User: The target, from the cotton (Gossypium) disease resistance protein RGA3, is: MLLSENGQERGIHIISIVGMGGIGKTTLAQIVYNDREVNAYFQKKLWACVSDPFDEIRIAKAILETLTGISLGLHELNTVLEKIHESIVGKKFLLVLDDVWTEDERKWQSLKCCLKSSASPGSKILVTTRKENVATIIGCTRLFNLGNCLKKSVGPYSVR
The starting design, a 64-residue minibinder, is: MSRRERLELRAAHLQIKITILAQGYGLDEKYEPGGEQAAFRRRSQARLREIRREVRRLLREAAQ

The predicted pose of the binder on its target:
Amino acid sequence: MLLSENGQERGIHIISIVGMGGIGKTTLAQIVYNDREVNAYFQKKLWACVSDPFDEIRIAKAILETLTGISLGLHELNTVLEKIHESIVGKKFLLVLDDVWTEDERKWQSLKCCLKSSASPGSKILVTTRKENVATIIGCTRLFNLGNCLKKSVGPYSVR
Amino acid sequence: MSRRERLELRAAHLQIKITILAQGYGLDEKYEPGGEQAAFRRRSQARLREIRREVRRLLREAAQ
């Protein structure tokens, strides 16, 4: 992949899937996560269910379990984040965050900073949420409304 | 899930895939060396056009 030849300051691109509960957001995320052509692009694939209640260390541990294949008995957030960093630094990753609902950006801060500092250009976060406002607050660069008419795309970059 | 919903789900899948692959193929880069990389770029653009055609087909079917 040649994305890196130009974009040293690109950061992580966040794609959001927005839709009502039960509309198939998680299913869509799973299909993308397992798509063969998508997989050829990423060196690491990560999945964490955010759910309720929000718990940053639990989410970080879920991400780490995807990376290591085992459940580690770590209880300190910074230790978990260090191991995540070590596992993904210099690598292009796809992270799915399923069922994000919090509008409080501060609850993500440590994990978000870890991911941003570790990411190679071209890394992506795919977020599923019921709330378009959550997608806005988390800073998505592309938004897909599931269940709305796709013919009426509202994404400015999908129109000429 | 209804037929319409299945078709729309497949279209959404392909639309997200286009977003990911367009960046991964380097189609937003300002300059690219010639030769093999130019050929890769042409094949990648053709693949994205193919996927876009399938999205349109699925959406037409869903609208019926």
Where does it sit?

Model: Its first helix lies along a hydrophobic patch formed by the target's I15, I17, L28, I31, V32, V38, F42 and F144. The target's acidic D35 and E37 and basic K124 and R142 border the patch. All structures and outcomes here are computed, with no experiment behind them.

User: The first variant is E29I + K30T + L59P. None of these binder residues holds a lasting contact. What happens?

Model: It is a large predicted loss. The new residues also lack contacts, but the binder moves, losing the links from Q23 to target K124 and from R47 to target E37. Proline may disrupt the second helix, though its effect is not isolated.

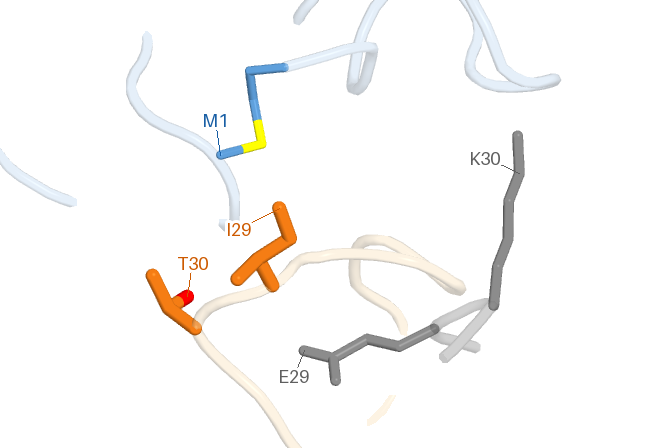
E29I and K30T near target M1, with the old binder overlaid on the new pose, old side chains gray, new ones orange and target residues blue. In every panel, a dashed line is a polar contact in that particular model; the text counts only contacts that most of the models share.

User: What about L9F + Q23T? L9 rests on target L28, and Q23 hydrogen-bonds to target H13 and K124.

Model: The pair is predicted to be neutral. F9 spreads over the target's G24, T27, L28, I31 and L146, while T23 keeps only the K124 bond and binder A12 leaves L28. The changes may offset one another.

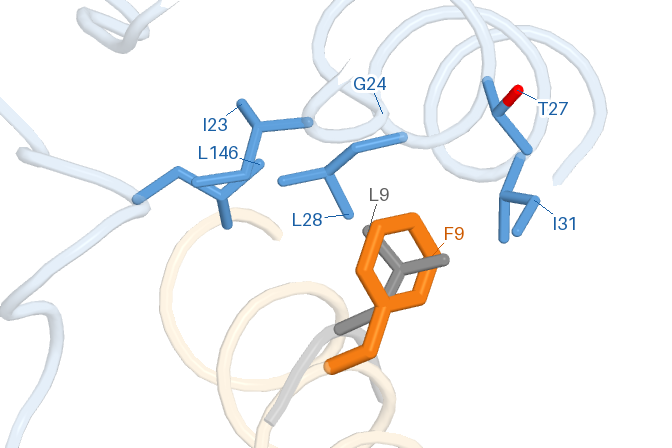
L9F with target G24, T27, L28, I31 and L146.

User: Next is T19P + Q23E + G24I. Besides Q23's bonds, T19 touches target I15 and hydrogen-bonds to R142, and G24 grazes target Y41.

Model: No real change is predicted, although the binder docks differently. P19 meets target F144, E23 forms a salt bridge with R142, and I24 lies against F42. These contacts seem to replace the old ones without improving on them.

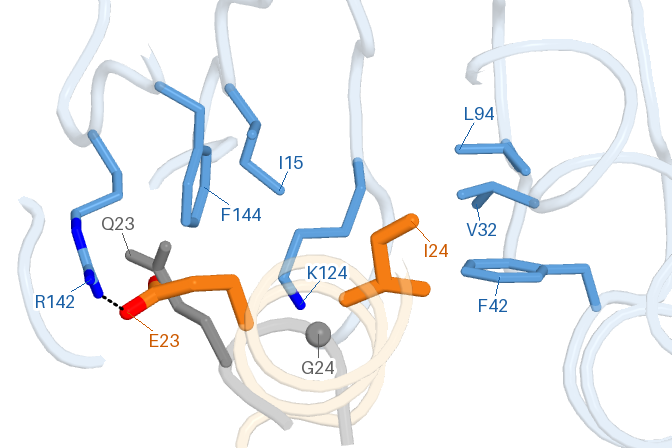
Q23E and G24I with target I15, F42, K124, R142 and F144, the old binder overlaid on the new pose.

User: And L9V + I16A + E32A? L9 touches target L28, I16 nestles among target I17, L28, V32 and F144, and E32 sits in a loop without contacts.

Model: This is predicted to be strongly deleterious, and no reliable placement emerges. Shrinking both hydrophobic side chains probably leaves the patch underfilled, but the swaps cannot be separated.

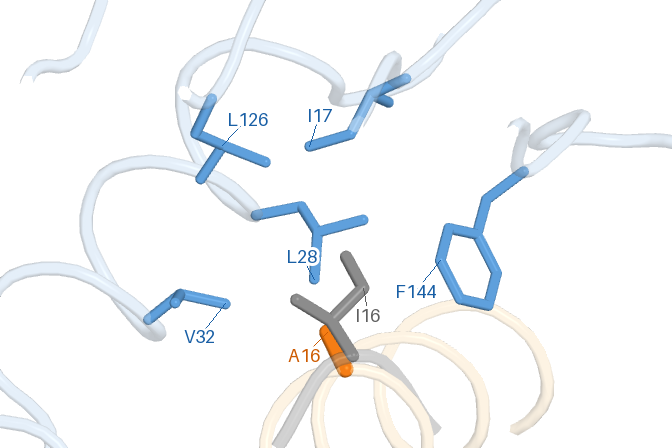
I16A with target I17, L28, V32 and F144, the variant overlaid on the earlier pose.

User: How does G24I + Y25F fare? G24 only brushes target Y41, and Y25 has no regular partner.

Model: It comes out neutral in the predictions. In a different docking arrangement, I24 reaches target I15 and F42, and F25 meets E37, V38 and Y41. The contacts don't explain why this extra packing brings no benefit.

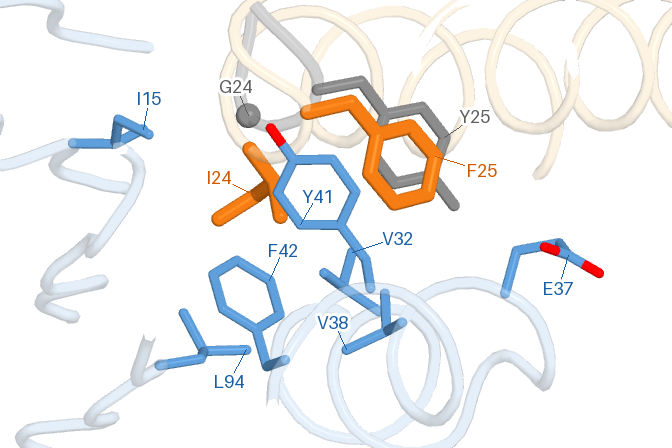
G24I and Y25F with target I15, E37, V38, Y41 and F42, the old binder overlaid on the new pose.

User: Take L21S + Y31F + A63V. Of these, only L21 touches the target, at E37.

Model: The result is a large predicted loss. S21 makes a backbone hydrogen bond to target Y41, but the binder slides and Q23 loses its bond to K124. F31 and V63 make no contact, so losing leucine's bulk is a plausible cause.

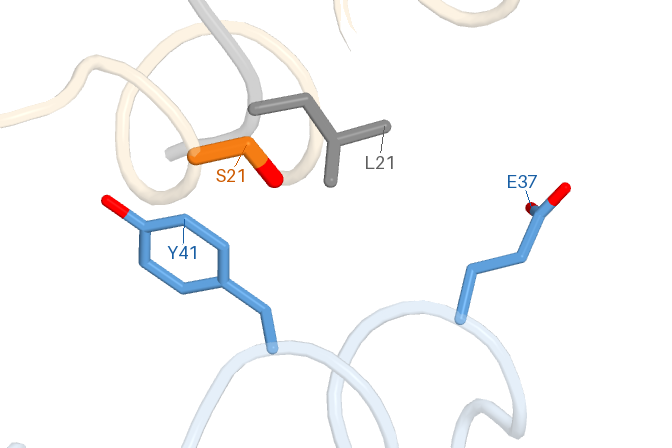
L21S with target E37 and Y41.

User: What of Y25E + Q37F, where neither original residue engages the target?

Model: That is a predicted loss. E25 skims target G7 and F37 finds no partner. As the binder shifts, L21 gains target Y41, but R47's salt bridge to E37 breaks, which may outweigh the additions.

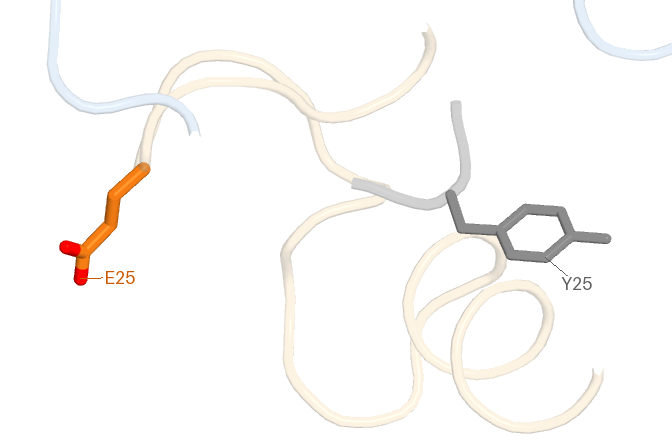
Y25E, with the old binder overlaid on the new pose and no target residue close enough to draw.

User: Now A11Y + G24D + L59V. Only G24 makes contact, lightly, with target Y41.

Model: Together they are predicted to be neutral. Y11 reaches target C149 and L150, V59 grazes L150, and D24 has no partner. Binder E8 gains backbone bonds to the target, but H13 slips off target V32 and T19 stops packing against R142, so peripheral gains may be paid for centrally.

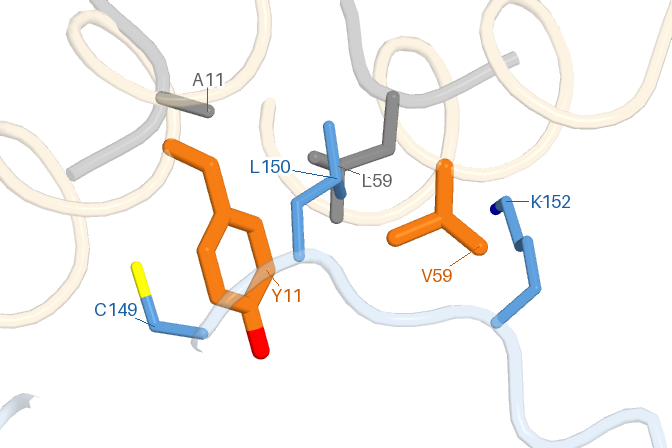
L59V and A11Y with target C149, L150 and K152.

User: What about H13Q + Q23E? Binder H13 lies against target I31 and V32 and hydrogen-bonds to D35, while Q23 bonds to target H13 and K124.

Model: The combination is predicted to be deleterious. Q13 touches target L28 and I31 without the D35 bond, E23 holds no contact, and binder L9 and A12 leave L28. Losing polar anchors at both positions probably loosens the helix.

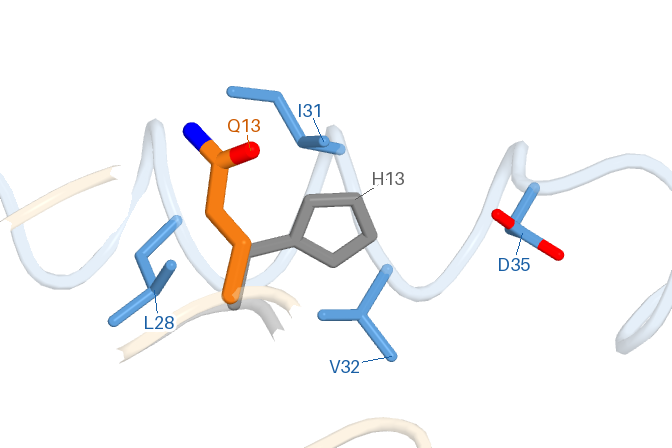
H13Q with target L28, I31, V32 and D35.

User: Then comes K17E + E32R + L59Y. K17 forms salt bridges with target D35 and E37, and the other two have no contacts.

Model: A predicted loss follows. E17 puts negative charge beside both acids, so repulsion is the likely cause. R32 stays free, Y59 skims target V154, and a new bridge from binder D28 to target K92 apparently fails to compensate.

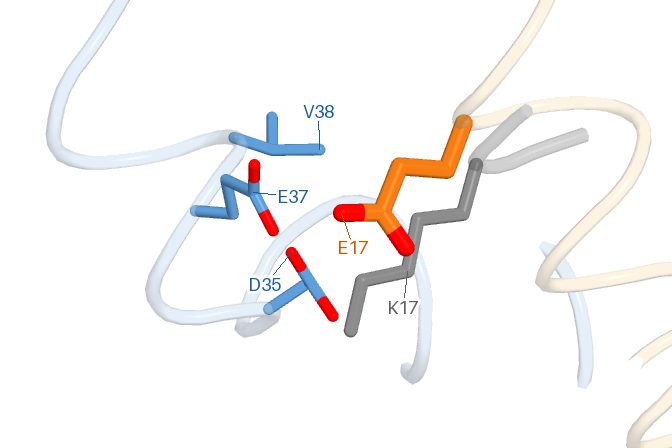
K17E with target D35, E37 and V38.

User: And Q23D + D28E? Q23 has its hydrogen bonds to target H13 and K124, and D28 lacks a stable partner.

Model: This is a predicted gain and becomes the best design so far, so both swaps carry forward. After a small shift, D23 forms a salt bridge with target K124, and E28 brushes Y41. The charge pair is the likelier contributor. Aspartate's short reach may matter, since glutamate at 23 bridged to K124 in neither earlier variant.

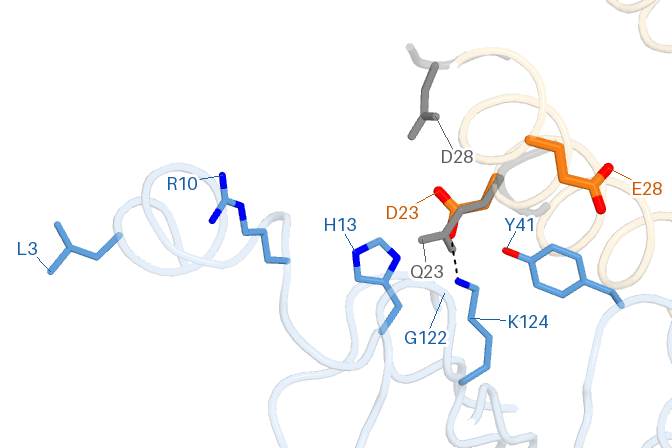
Q23D and D28E with target H13, Y41 and K124.

User: On that background, what does L9Y + G24L + R47Y do? L9 now touches target L28 and L146, G24 grazes target Y41, and R47 bridges to target E37.

Model: It is predicted to be highly deleterious, and the binder docks another way. Y9 moves to target L150 and the backbone of I23, L24 meets I15 and K124, and Y47 hydrogen-bonds to D35. Giving up the salt bridge and position 9's hold on L28 may both contribute.

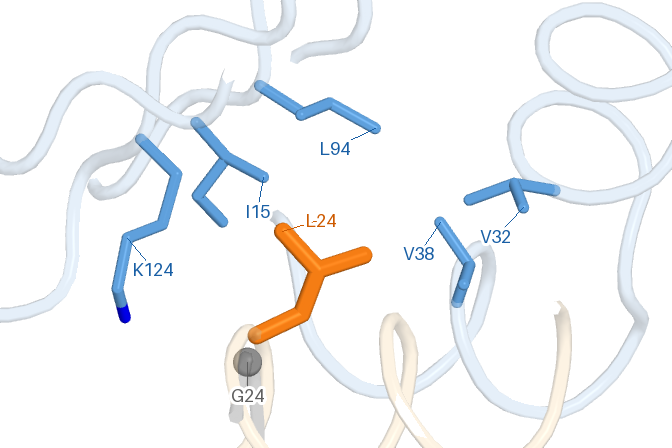
G24L with target I15 and K124, the old binder overlaid on the new pose.

User: Consider I16F + G24L. I16 sits among target I17, L28, V32 and F144, with G24 just reaching target Y41.

Model: The pair gives a large predicted loss. F16 adds target I15 and L126, and L24 lies against Y41 and F42. However, binder L9 and A12 lose L28, and H13 loses V32. The extra bulk may lever the helix's early turns off the patch.

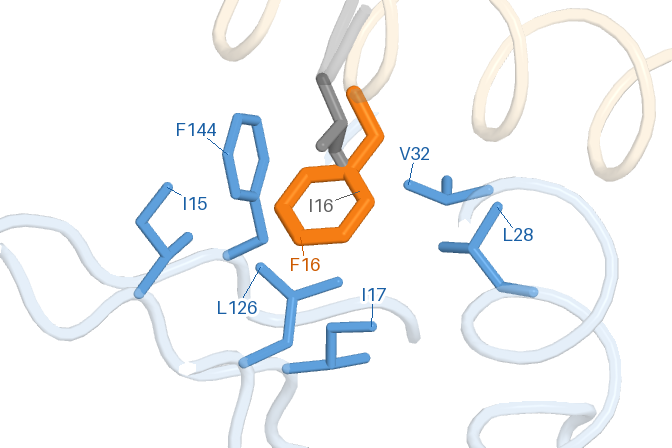
I16F with target I15, I17, L28, V32, L126 and F144.

User: What about L9F + K17Q + Y25Q? L9 touches target L28 and L146, K17 bridges to target D35 and E37, and Y25 skims E37.

Model: The predicted loss is large. F9 still covers target L28 and Q25 has no partner. Q17 hydrogen-bonds to both acids without a charge, and binder H13 loses V32 and its D35 bond. Since L9F appeared in a neutral variant, the missing positive charge is the stronger suspect.

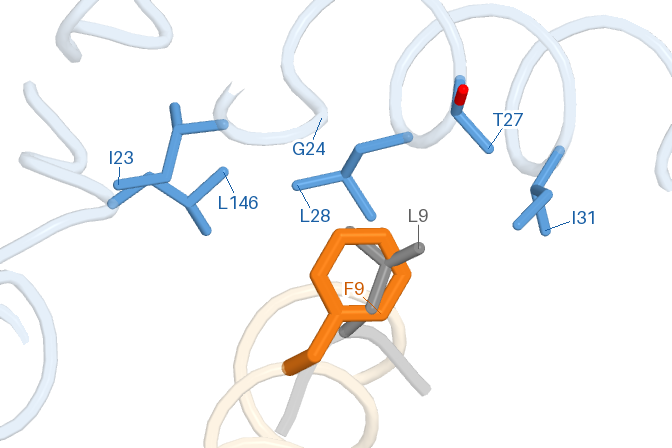
L9F with target G24, L28, I31 and L146.

User: Next is E8S + Q15D + L21F. These residues touch target K151, F144 and E37, respectively.

Model: They are predicted to be deleterious. S8 meets target L150, D15 touches F144 and Y157, and F21 covers E37, V38 and Y41. Meanwhile, binder I20 leaves target I15 and D23 packs less against K124, so the shift may cost more than the added contacts return.

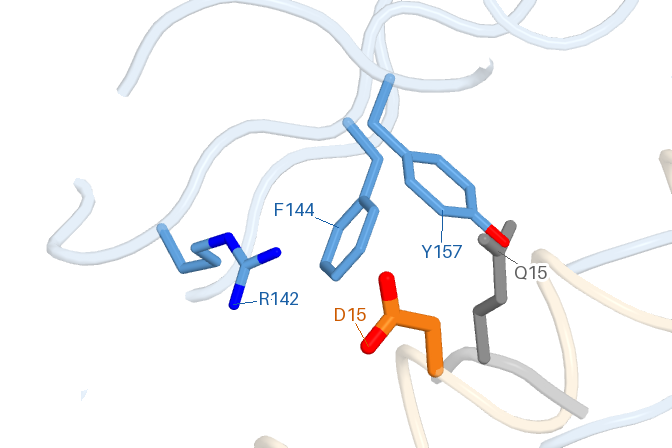
Q15D with target R142, F144 and Y157.

User: How about G24Q + Y25F + F40Y? G24 grazes target Y41, Y25 grazes target E37, and F40 has no contact.

Model: The set is predicted to be beneficial and is kept as the best design so far. Q24 hydrogen-bonds to target K92 and the backbone of G122, Q24 and F25 both lie against Y41, and Y40 stays free. Glutamine may suit this polar rim better than isoleucine or leucine, and its length allows bonds that aspartate did not make. No swap is isolated, though.

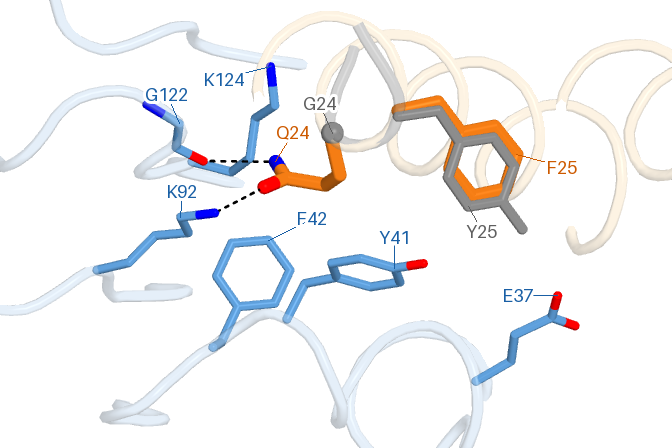
G24Q and Y25F with target Y41, K92 and G122.

User: And A12L + I16V + K17E? A12 touches target L28, I16 fills the hydrophobic patch, and K17 bridges to target D35 and E37.

Model: A large loss is predicted. L12 adds target F144 and L146, but V16 no longer reaches I17 or L28. E17 sits near the like-charged D35, and binder D23 loses its bridge to K124. Repulsion and poorer filling probably act together.

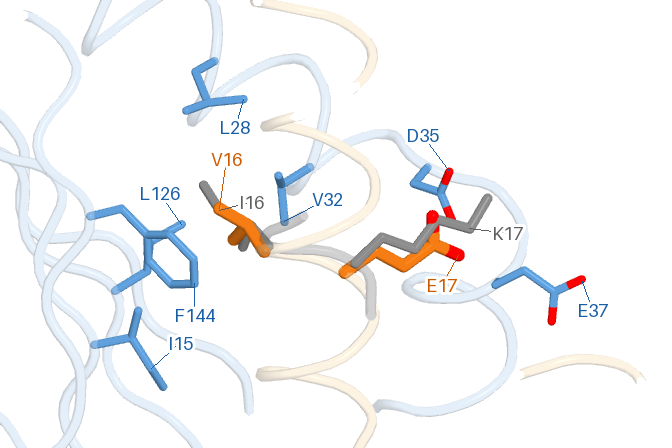
I16V and K17E with target L28, V32, D35, E37 and F144.

User: Which design is best overall?

Model: It carries Q23D + G24Q + Y25F + D28E + F40Y, a large predicted gain over the start, with a confidently modelled interface. Its sequence is: MSRRERLELRAAHLQIKITILADQFGLEEKYEPGGEQAAYRRRSQARLREIRREVRRLLREAAQ

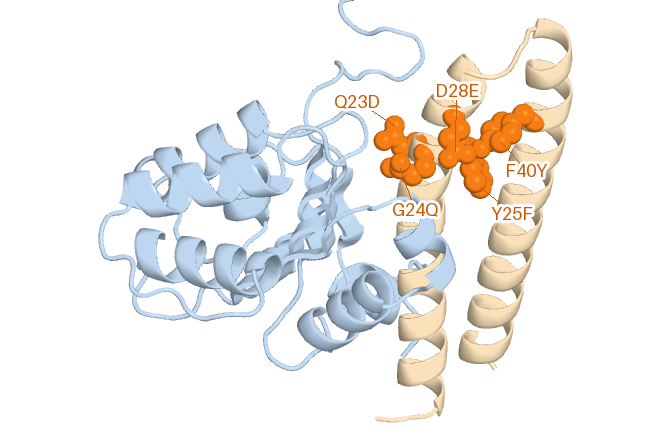
The whole final complex, with the target pale blue, the binder pale orange and side chains that differ from the start as orange spheres.

User: So what does this target want from a binder?

Model: The predictions favor a helix with moderately sized hydrophobic residues, L9, I16 and I20, on the patch around target L28, V32, F42 and F144. Binder H13 and T19 add hydrogen bonds to target D35 and R142.

At the edges, they favor complementary charges: K17 and R47 facing the target's acidic D35 and E37, and D23 facing K124. Farther along, they favor a long polar side chain at 24, reaching target K92 and G122, with L21 and an aromatic F25 against Y41.

Because swaps always came in groups, the cautions are inferences. The predictions argue against removing or reversing the charge at 17, shrinking or enlarging I16, and putting proline in the second helix. Above all, they disfavor added contacts that pull the helix from its existing anchors.